# Minibinder replacements against an IrrE N-terminal-like domain-containing protein

The target is an IrrE N-terminal-like domain-containing protein.

Target sequence: MSEDALEYIALQWASRIRDRPLPDGLEGVYDVERNEIILSDRLSSIQRRCVLAHEISHAKHHDVGCKADAYTEQRADAEAARMLISQADYITAEILYGNDECAIARELNVMPWIIQAYKNWLHDSVAL

Starting binder sequence: MKITFTEDGGFVAEVNEDGVLKPLSGWFRNEGKRPPPTAEQKAETIALAEEILEEKRAEKAAQ

This is the structural model for those sequences.
Amino acid sequence: MSEDALEYIALQWASRIRDRPLPDGLEGVYDVERNEIILSDRLSSIQRRCVLAHEISHAKHHDVGCKADAYTEQRADAEAARMLISQADYITAEILYGNDECAIARELNVMPWIIQAYKNWLHDSVAL
Amino acid sequence: MKITFTEDGGFVAEVNEDGVLKPLSGWFRNEGKRPPPTAEQKAETIALAEEILEEKRAEKAAQ
Repeated sequence: MSEDALEYIALQWASRIRDRPLPDGLEGVYDVERNEIILSDRLSSIQRRCVLAHEISHAKHHDVGCKADAYTEQRADAEAARMLISQADYITAEILYGNDECAIARELNVMPWIIQAYKNWLHDSVAL
Repeated sequence: MKITFTEDGGFVAEVNEDGVLKPLSGWFRNEGKRPPPTAEQKAETIALAEEILEEKRAEKAAQ
């Protein structure tokens, strides 16, 4: 999914997306009051797609972040992975690269943590 | 303003005005992991939260 398509989806849930300097290691911030997604202006194109997909989950659910909740973060990562990865492409990449998550991530043009989130979602879905 | 940091790299900045919480939140990530923020990261995040709060106050004053 392209960055433009992700921004279109994000604006269905968030009022605004803005890029600005953020502290080192802080890739995205969600402002509940303004319903605004804030992204680091230092992200690569691949990073920005992945972080934007993650922040869409927070905007969609109106996550208040009041608990710094591991569940809410895991849901956001899983939803981002499902937006960014087709199952067919994942299966093909896994056949080619096995358990090399970095190689799979490069093949699918996503950050490695998206691959980990996709795998976690698959395992949880099968267990249900 | 109240700011909480978590050991899994999260933060929540809240302002309780007129009995309403107005949170700003985010998570730190380092190579896909979420370590606790360093003291420097906490200080920069506090500064960010204060800056955003000032933006909101300026907008309200201009109404």

All structures and binding effects described here come from computation, not from measurement.

## The third strand and the following loop

The first design replaces binder Leu24, which rests against target Val29 and Asp31 from the third strand, with Arg. The Leu24 to Arg variant shows far poorer predicted binding. No reliable bound arrangement emerges, plausibly because a long, charged side chain fits badly against the nonpolar Val29. Leu24 stays.

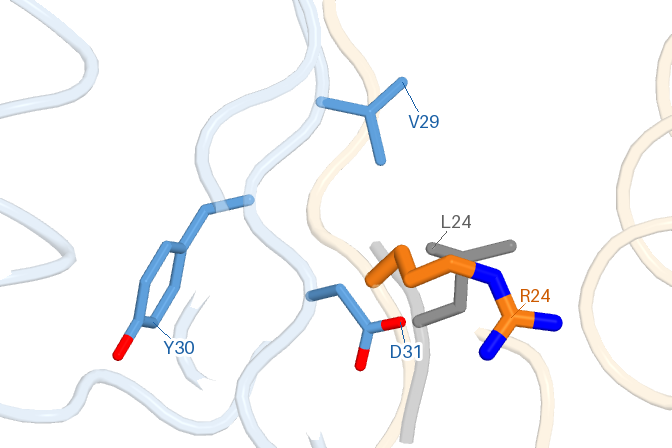
Binder Leu24 to Arg, with the old side chain in gray, the new one in orange, and target Val29, Tyr30 and Asp31 in blue. Throughout, dashed lines are the polar contacts of just the one model drawn; only those that persist from model to model count as bonds in the text.

In the loop after that strand, binder Arg34 forms salt bridges with target Glu73 and Asp77. The thing to know about Arg34 to His is that it strengthens the predicted interaction. His34 has no lasting contact with the target, and binder Arg29 stops packing against target Glu27, so the contacts do not explain the gain. This becomes the best design so far.

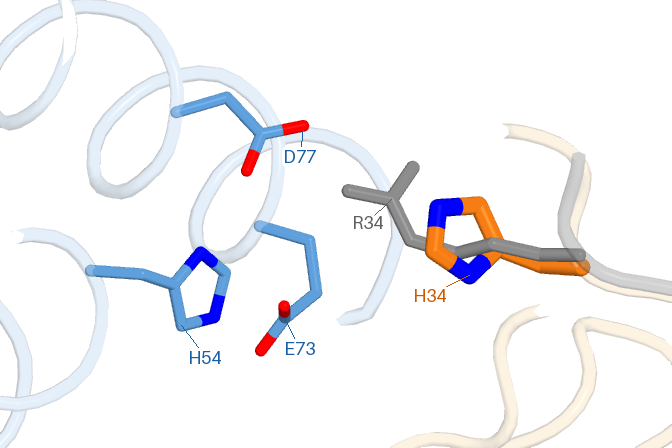
Binder Arg34 to His, near target His54, Glu73 and Asp77.

In the same loop, binder Arg29 forms salt bridges with target Glu27 and Asp77, lies against Trp113, and shares a backbone hydrogen bond with Gly25. Changing Arg29 to Asn destabilizes the modelled complex. Asn keeps the backbone bond and both touches and hydrogen-bonds to Glu27, but it probably lacks the charge and reach to serve this acidic patch. The salt bridges and the Trp113 contact disappear. Arg29 stays.

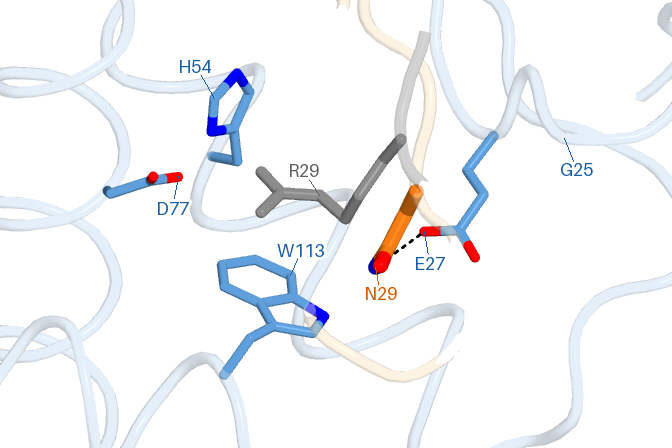
Binder Arg29 to Asn, with target Gly25, Glu27, Asp77 and Trp113.

Back on the third strand, binder Lys22 only grazes target Glu33. The Lys22 to Met variant shows essentially unchanged predicted binding. Met22 finds no stable partner, and binder Leu21 takes up packing against Glu33 as binder Lys56 gives it up, perhaps an even trade. The replacement is not carried forward.

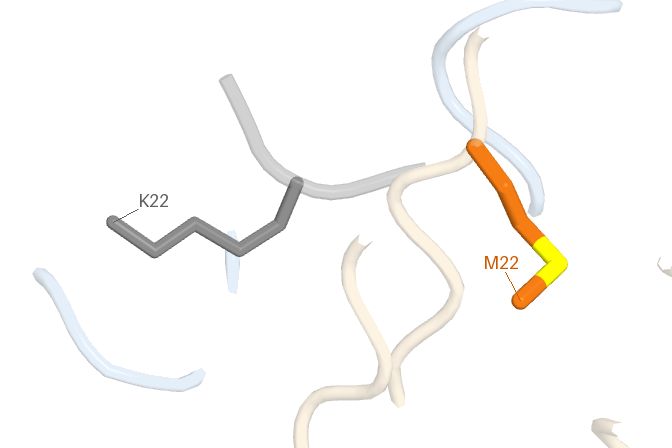
Binder Lys22 to Met, with the old binder superimposed on the new pose and no target residue near enough to draw.

The next design combines Pro23 to Asn with Trp27 to His. Binder Pro23 shares a backbone hydrogen bond with target Val32, and binder Trp27 leans on target Glu73. Together the replacements strengthen the predicted interaction. Asn23 keeps the backbone bond and adds packing against Val32, while His27 stays against Glu73 and hydrogen-bonds to it and to the backbone of target Lys67. Binder Asp8 also gains a hydrogen bond to the backbone of target Ala70. The strand may fit more closely, though neither replacement can be credited alone. Both enter the best design so far.

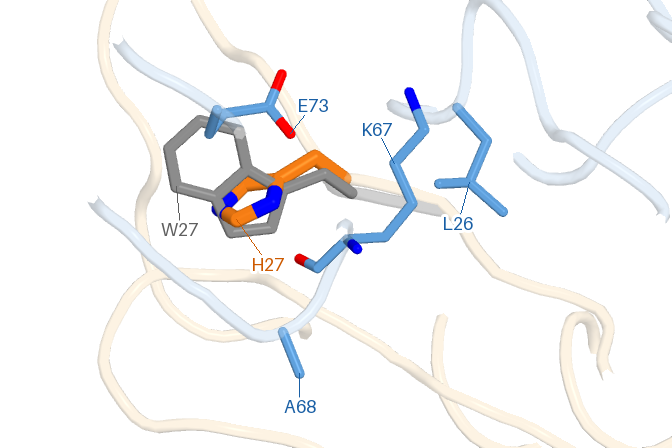
Binder Trp27 to His, with target Leu26, Lys67, Ala68 and Glu73.

Binder His27 to Met then replaces the ring that hydrogen-bonds to target Lys67 and Glu73. This leaves the modelled complex about as stable as before. Met27 lies against target Ala68 and Glu73 without either bond, which suggests that packing can stand in for polar contacts here. His27 is retained.

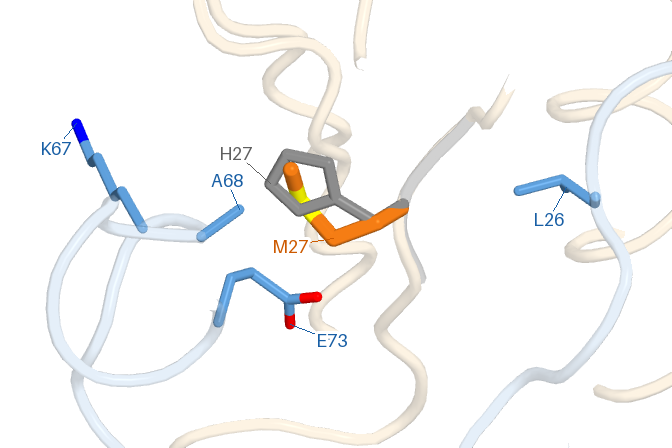
Binder His27 to Met, with target Leu26, Lys67, Ala68 and Glu73.

## The first two strands and the helix

On the first strand, binder Thr6 makes only glancing contact with target Ala68. The Thr6 to Tyr variant shows about the same predicted binding as the best design so far. The larger ring reaches target Lys67, while binder Asp8 loses its hydrogen bond to target Ala70. The added contact apparently brings no net benefit, and Thr6 stays.

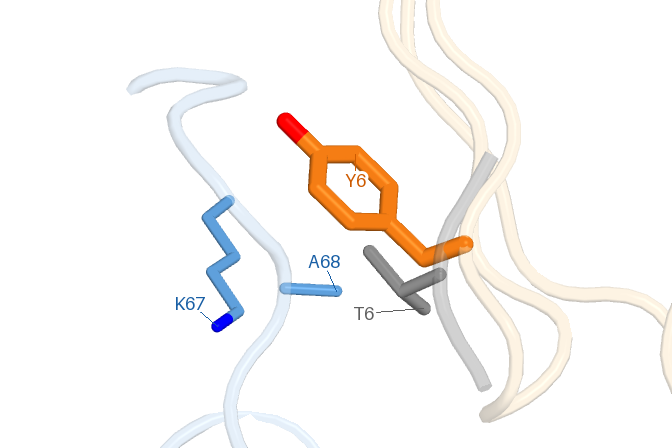
Binder Thr6 to Tyr, beside target Lys67 and Ala68.

On the second strand, binder Phe11 covers the nonpolar target residues Leu26 and Val29. Phe11 to Trp leaves the predicted interaction much as it is. Trp11 covers the same pair, and the binder's Asp8 hydrogen bond again drops out. The patch seems to have room for a larger aromatic ring without rewarding it, and Phe11 is kept.

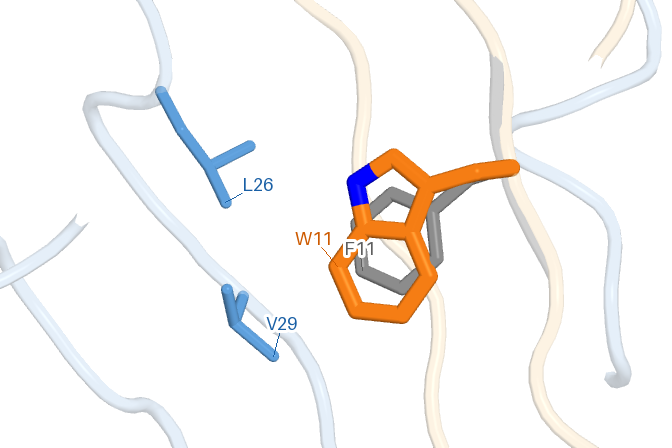
Binder Phe11 to Trp, beside target Leu26 and Val29.

In the helix, binder Glu44 sits against target Pro23. The computed outcome of Glu44 to Asn is a complex of similar stability. Asn44 still meets Pro23, so this contact probably does not depend on a negative charge. Here too, binder Asp8 loses its hydrogen bond at no evident cost. Glu44 stays.

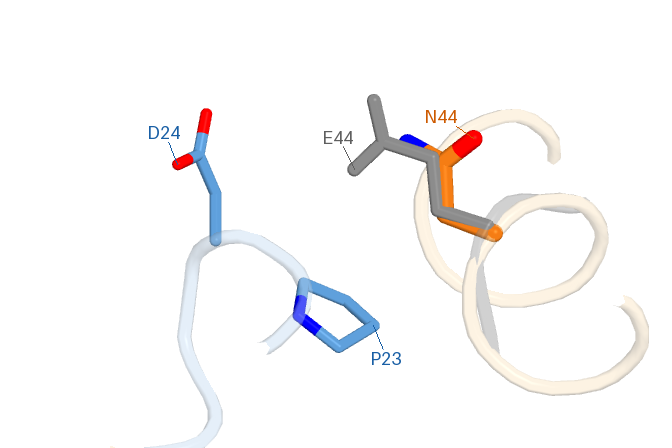
Binder Glu44 to Asn, near target Pro23 and Asp24.

## Around the target's acidic side chains

Binder Arg29 to Tyr puts an aromatic ring in place of the side chain that pairs with target Glu27 and Asp77 and rests on Trp113. The variant shows poorer predicted binding. Tyr29 keeps the backbone bond to target Gly25, touches Glu27 and hydrogen-bonds to His54. These neutral contacts apparently cannot make up for the lost salt bridges and Trp113 packing, and Arg29 remains.

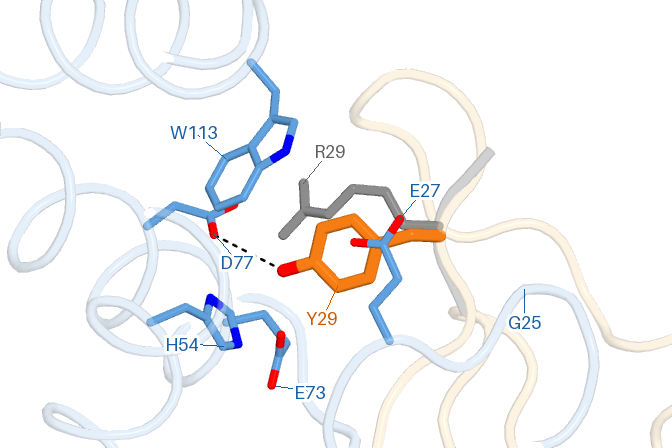
Binder Arg29 to Tyr, with target Gly25, Glu27, His54, Asp77 and Trp113.

Binder Lys22 to Met comes up again, now in a design that carries Asn23 and His27 and has Lys22 lying against target Glu33. Here the replacement strengthens the predicted interaction. Met22 makes no persistent target contact, and binder Lys56 stops packing against target Arg34, neither of which explains the gain. The contrast with the earlier neutral result suggests that the effect depends on the surrounding sequence. Met22 joins the best design so far.

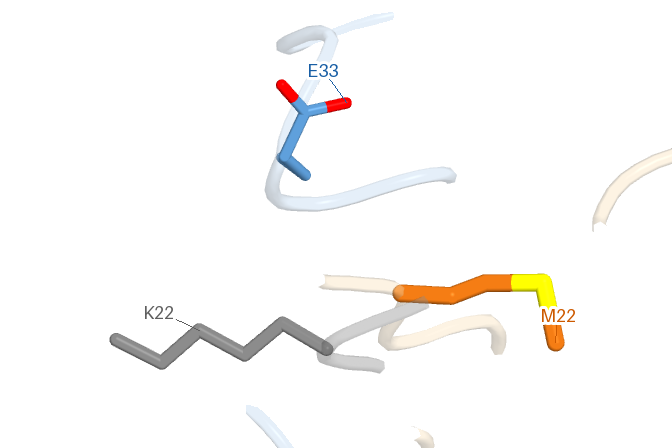
Binder Lys22 to Met, beside target Glu33.

Near the end of the helix, binder Lys56 forms salt bridges with target Asp31 and Glu33 but also sits close to the positive charge of target Arg34. Changing Lys56 to Phe leaves the stability of the modelled complex about unchanged. Phe56 rests against that arginine, binder Asn23 gains a backbone hydrogen bond to target Asp31, and binder Leu24 gains packing against target Val29. The lysine's salt bridges go, as does one between binder Glu55 and target Arg34, so gains and losses may cancel. Phe56 is not adopted.

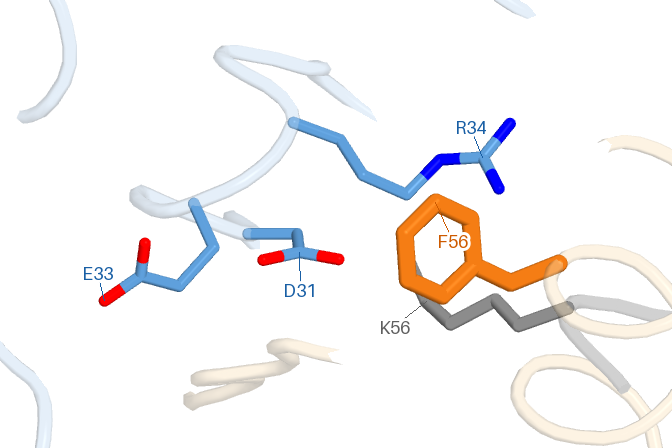
Binder Lys56 to Phe, with target Asp31, Glu33 and Arg34.

Binder Lys56 to Ala instead trims the same side chain, set among target Asp31, Glu33 and Arg34, to a methyl group. This variant shows better predicted binding. Ala56 touches target Arg34, and binder Asn23 and Leu24 gain the same contacts as with Phe. Binder Glu59 adds a salt bridge to target Arg16, while binder His34 loses a contact it has picked up with target Glu73. Both Phe and Ala remove the likely repulsion from the arginine, but the smaller residue may do so with less disturbance to the helix's other salt bridges. Ala56 is carried forward.

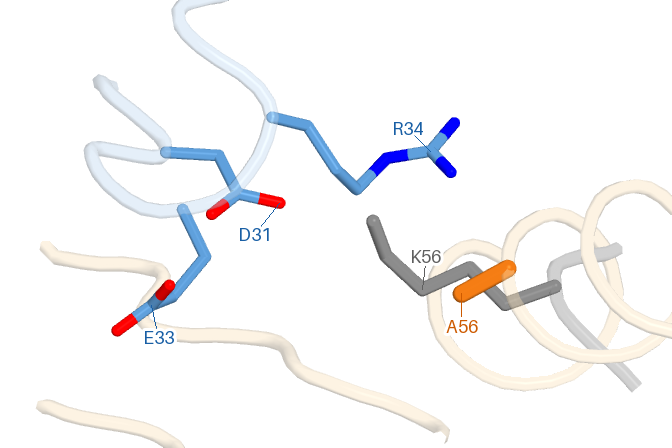
Binder Lys56 to Ala, with target Asp31, Glu33 and Arg34.

## The paired strands and their neighbours

The next design combines Glu14 to Leu with Ser25 to Ile. Binder Glu14, on the second strand, has no regular target partner, while binder Ser25, on the third, pairs its backbone with target Tyr30 and touches Gly65. The two replacements weaken the predicted interaction. Leu14 also lacks a partner. Ile25 keeps the backbone bond but now meets target His58, Asp63 and Ala68, and binder Asn23 gains contact with target Val64. The branched Ile may crowd the target loop, although its effect cannot be separated from that of Leu14. Neither is kept.

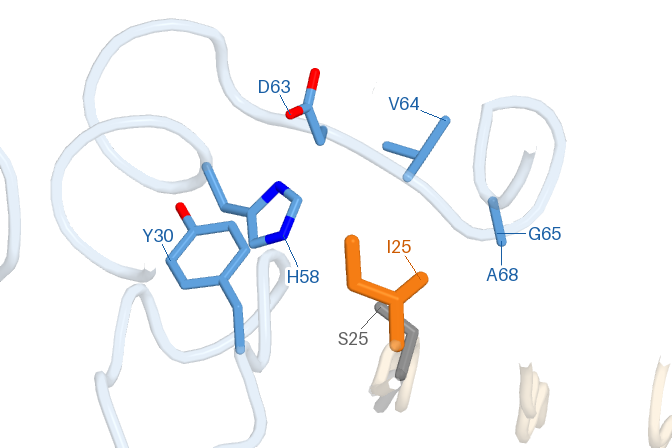
Binder Ser25 to Ile, with target Tyr30, His58, Asp63, Gly65 and Ala68.

In the best design so far, binder Met22 just brushes target Asp31 and Glu33. Changing Met22 to His destabilizes the modelled complex. His22 settles against Glu33, but binder Leu21 loses its contact there, and binder Asn23 loses its hydrogen bonds to target Asp31 and Gly65. A direct contact from position 22 may therefore come at the expense of its neighbours. Met22 stays.

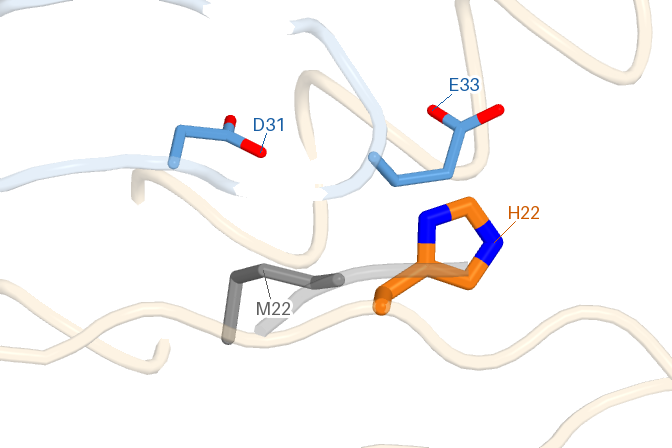
Binder Met22 to His, beside target Asp31 and Glu33.

Binder Arg29 to His places a short ring at the loop position that reaches target Glu27, Asp77 and Trp113. The variant shows far poorer predicted binding. Only the backbone bond to target Gly25 survives. His is mostly uncharged at neutral pH and, like Asn and Tyr, probably cannot supply the extended positive charge that suits this site. Arg29 is retained.

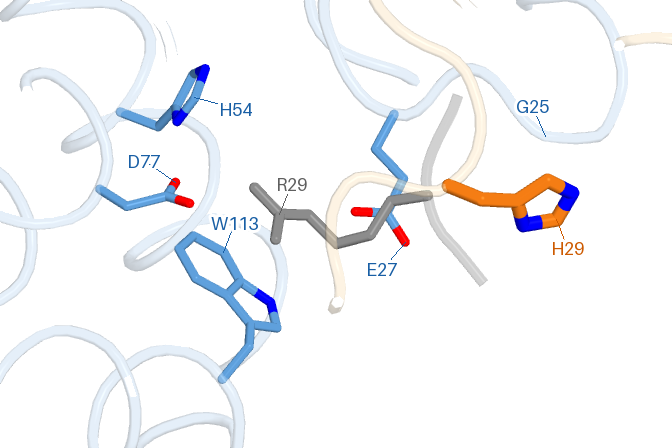
Binder Arg29 to His, with target Gly25, Glu27, Asp77 and Trp113.

On the third strand, binder Gly26 is in faint contact with target Leu26, Gly28 and Val29. The thing to know about Gly26 to Ser is that it leaves the predicted interaction largely alone. Ser26 hydrogen-bonds to the Gly28 backbone and touches Val29, and binder Glu55 gains a salt bridge with target Arg20. A small side chain seems to fit, but the contacts do not explain why it brings no gain. Gly26 stays.

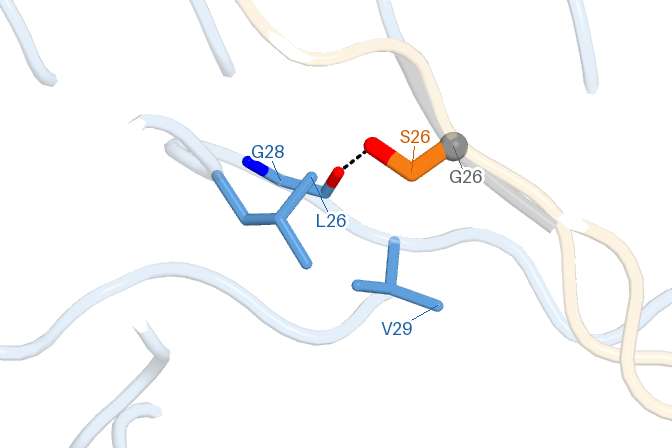
Binder Gly26 to Ser, with target Leu26, Gly28 and Val29.

## The nonpolar patch and the helix face

Leu24 to Arg is next paired with Glu51 to Ser. Binder Leu24 rests against target Val29 and Asp31, and binder Glu51 forms a salt bridge from the helix to target Arg20. The computed outcome is a greatly destabilized complex. Arg24 holds no consistent contact, Ser51 hardly reaches Arg20, and binder Leu21 and Asn23 lose their respective links to target Glu33 and Asp31. Given its earlier effect alone, Arg24 is probably the main cause, though the lost salt bridge may contribute. Neither replacement is kept.

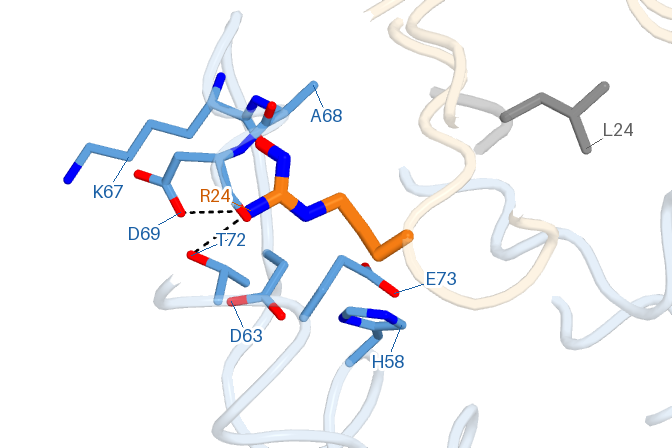
Binder Leu24 to Arg, with the old binder superimposed on the new pose and target residues including His58, Asp63, Lys67 and Glu73.

Another design joins Phe11 to Tyr with Glu44 to Asn. Binder Phe11 covers target Leu26 and Val29, and binder Glu44 lies against target Pro23. The double variant shows poorer predicted binding. Both new residues keep the same partners, so the contacts offer no explanation. Asn44 alone is neutral in an earlier design, which hints that the Tyr hydroxyl is unwelcome on this nonpolar patch, but Tyr11 is never tested alone. Phe11 and Glu44 stay.

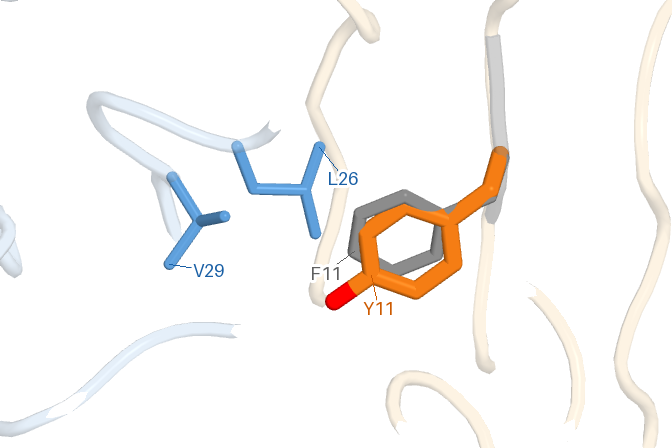
Binder Phe11 to Tyr, beside target Leu26 and Val29.

## The whole interface

The best design overall carries Lys22 to Met, Pro23 to Asn, Trp27 to His, Arg34 to His and Lys56 to Ala. It is predicted to bind far better than the starting design, and its interface is modelled with confidence.

Final binder sequence: MKITFTEDGGFVAEVNEDGVLMNLSGHFRNEGKHPPPTAEQKAETIALAEEILEEARAEKAAQ

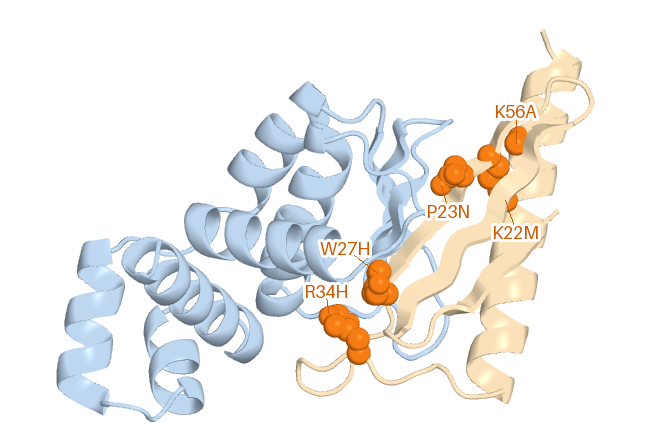
The final complex, with the target in pale blue, the binder in pale orange, and side chains that differ from the start as orange spheres.

The predictions favor a binder whose third strand pairs with the backbone of target Val32 and Tyr30 through positions 23 and 25, with nonpolar Phe11 and Leu24 covering the area around target Val29. They favor Arg at binder position 29, where its length and charge suit target Glu27, Asp77 and Trp113. Binder Asn23 and His27 are favored as a pair, with Met tolerated at 27 and Trp at 11.

Along the helix, the favored design sets Leu48 against target Leu22 and Ile52 against target Ile38, while binder Glu51, Glu55 and Glu59 face the target's arginines. Position 56, beside target Arg34, does best with the small, neutral Ala. Binder Met22 and His34 are also favored in this sequence, despite having no firm target contact.

The predictions argue against Arg at binder position 24, His at 22, and Asn, Tyr or His at 29, as well as Leu14 combined with Ile25 and Tyr11 combined with Asn44. They do not reliably reward extra contacts, and instead favor preserving the strand pairing, the nonpolar patch and the binder's Arg29 while keeping positive charge away from target Arg34.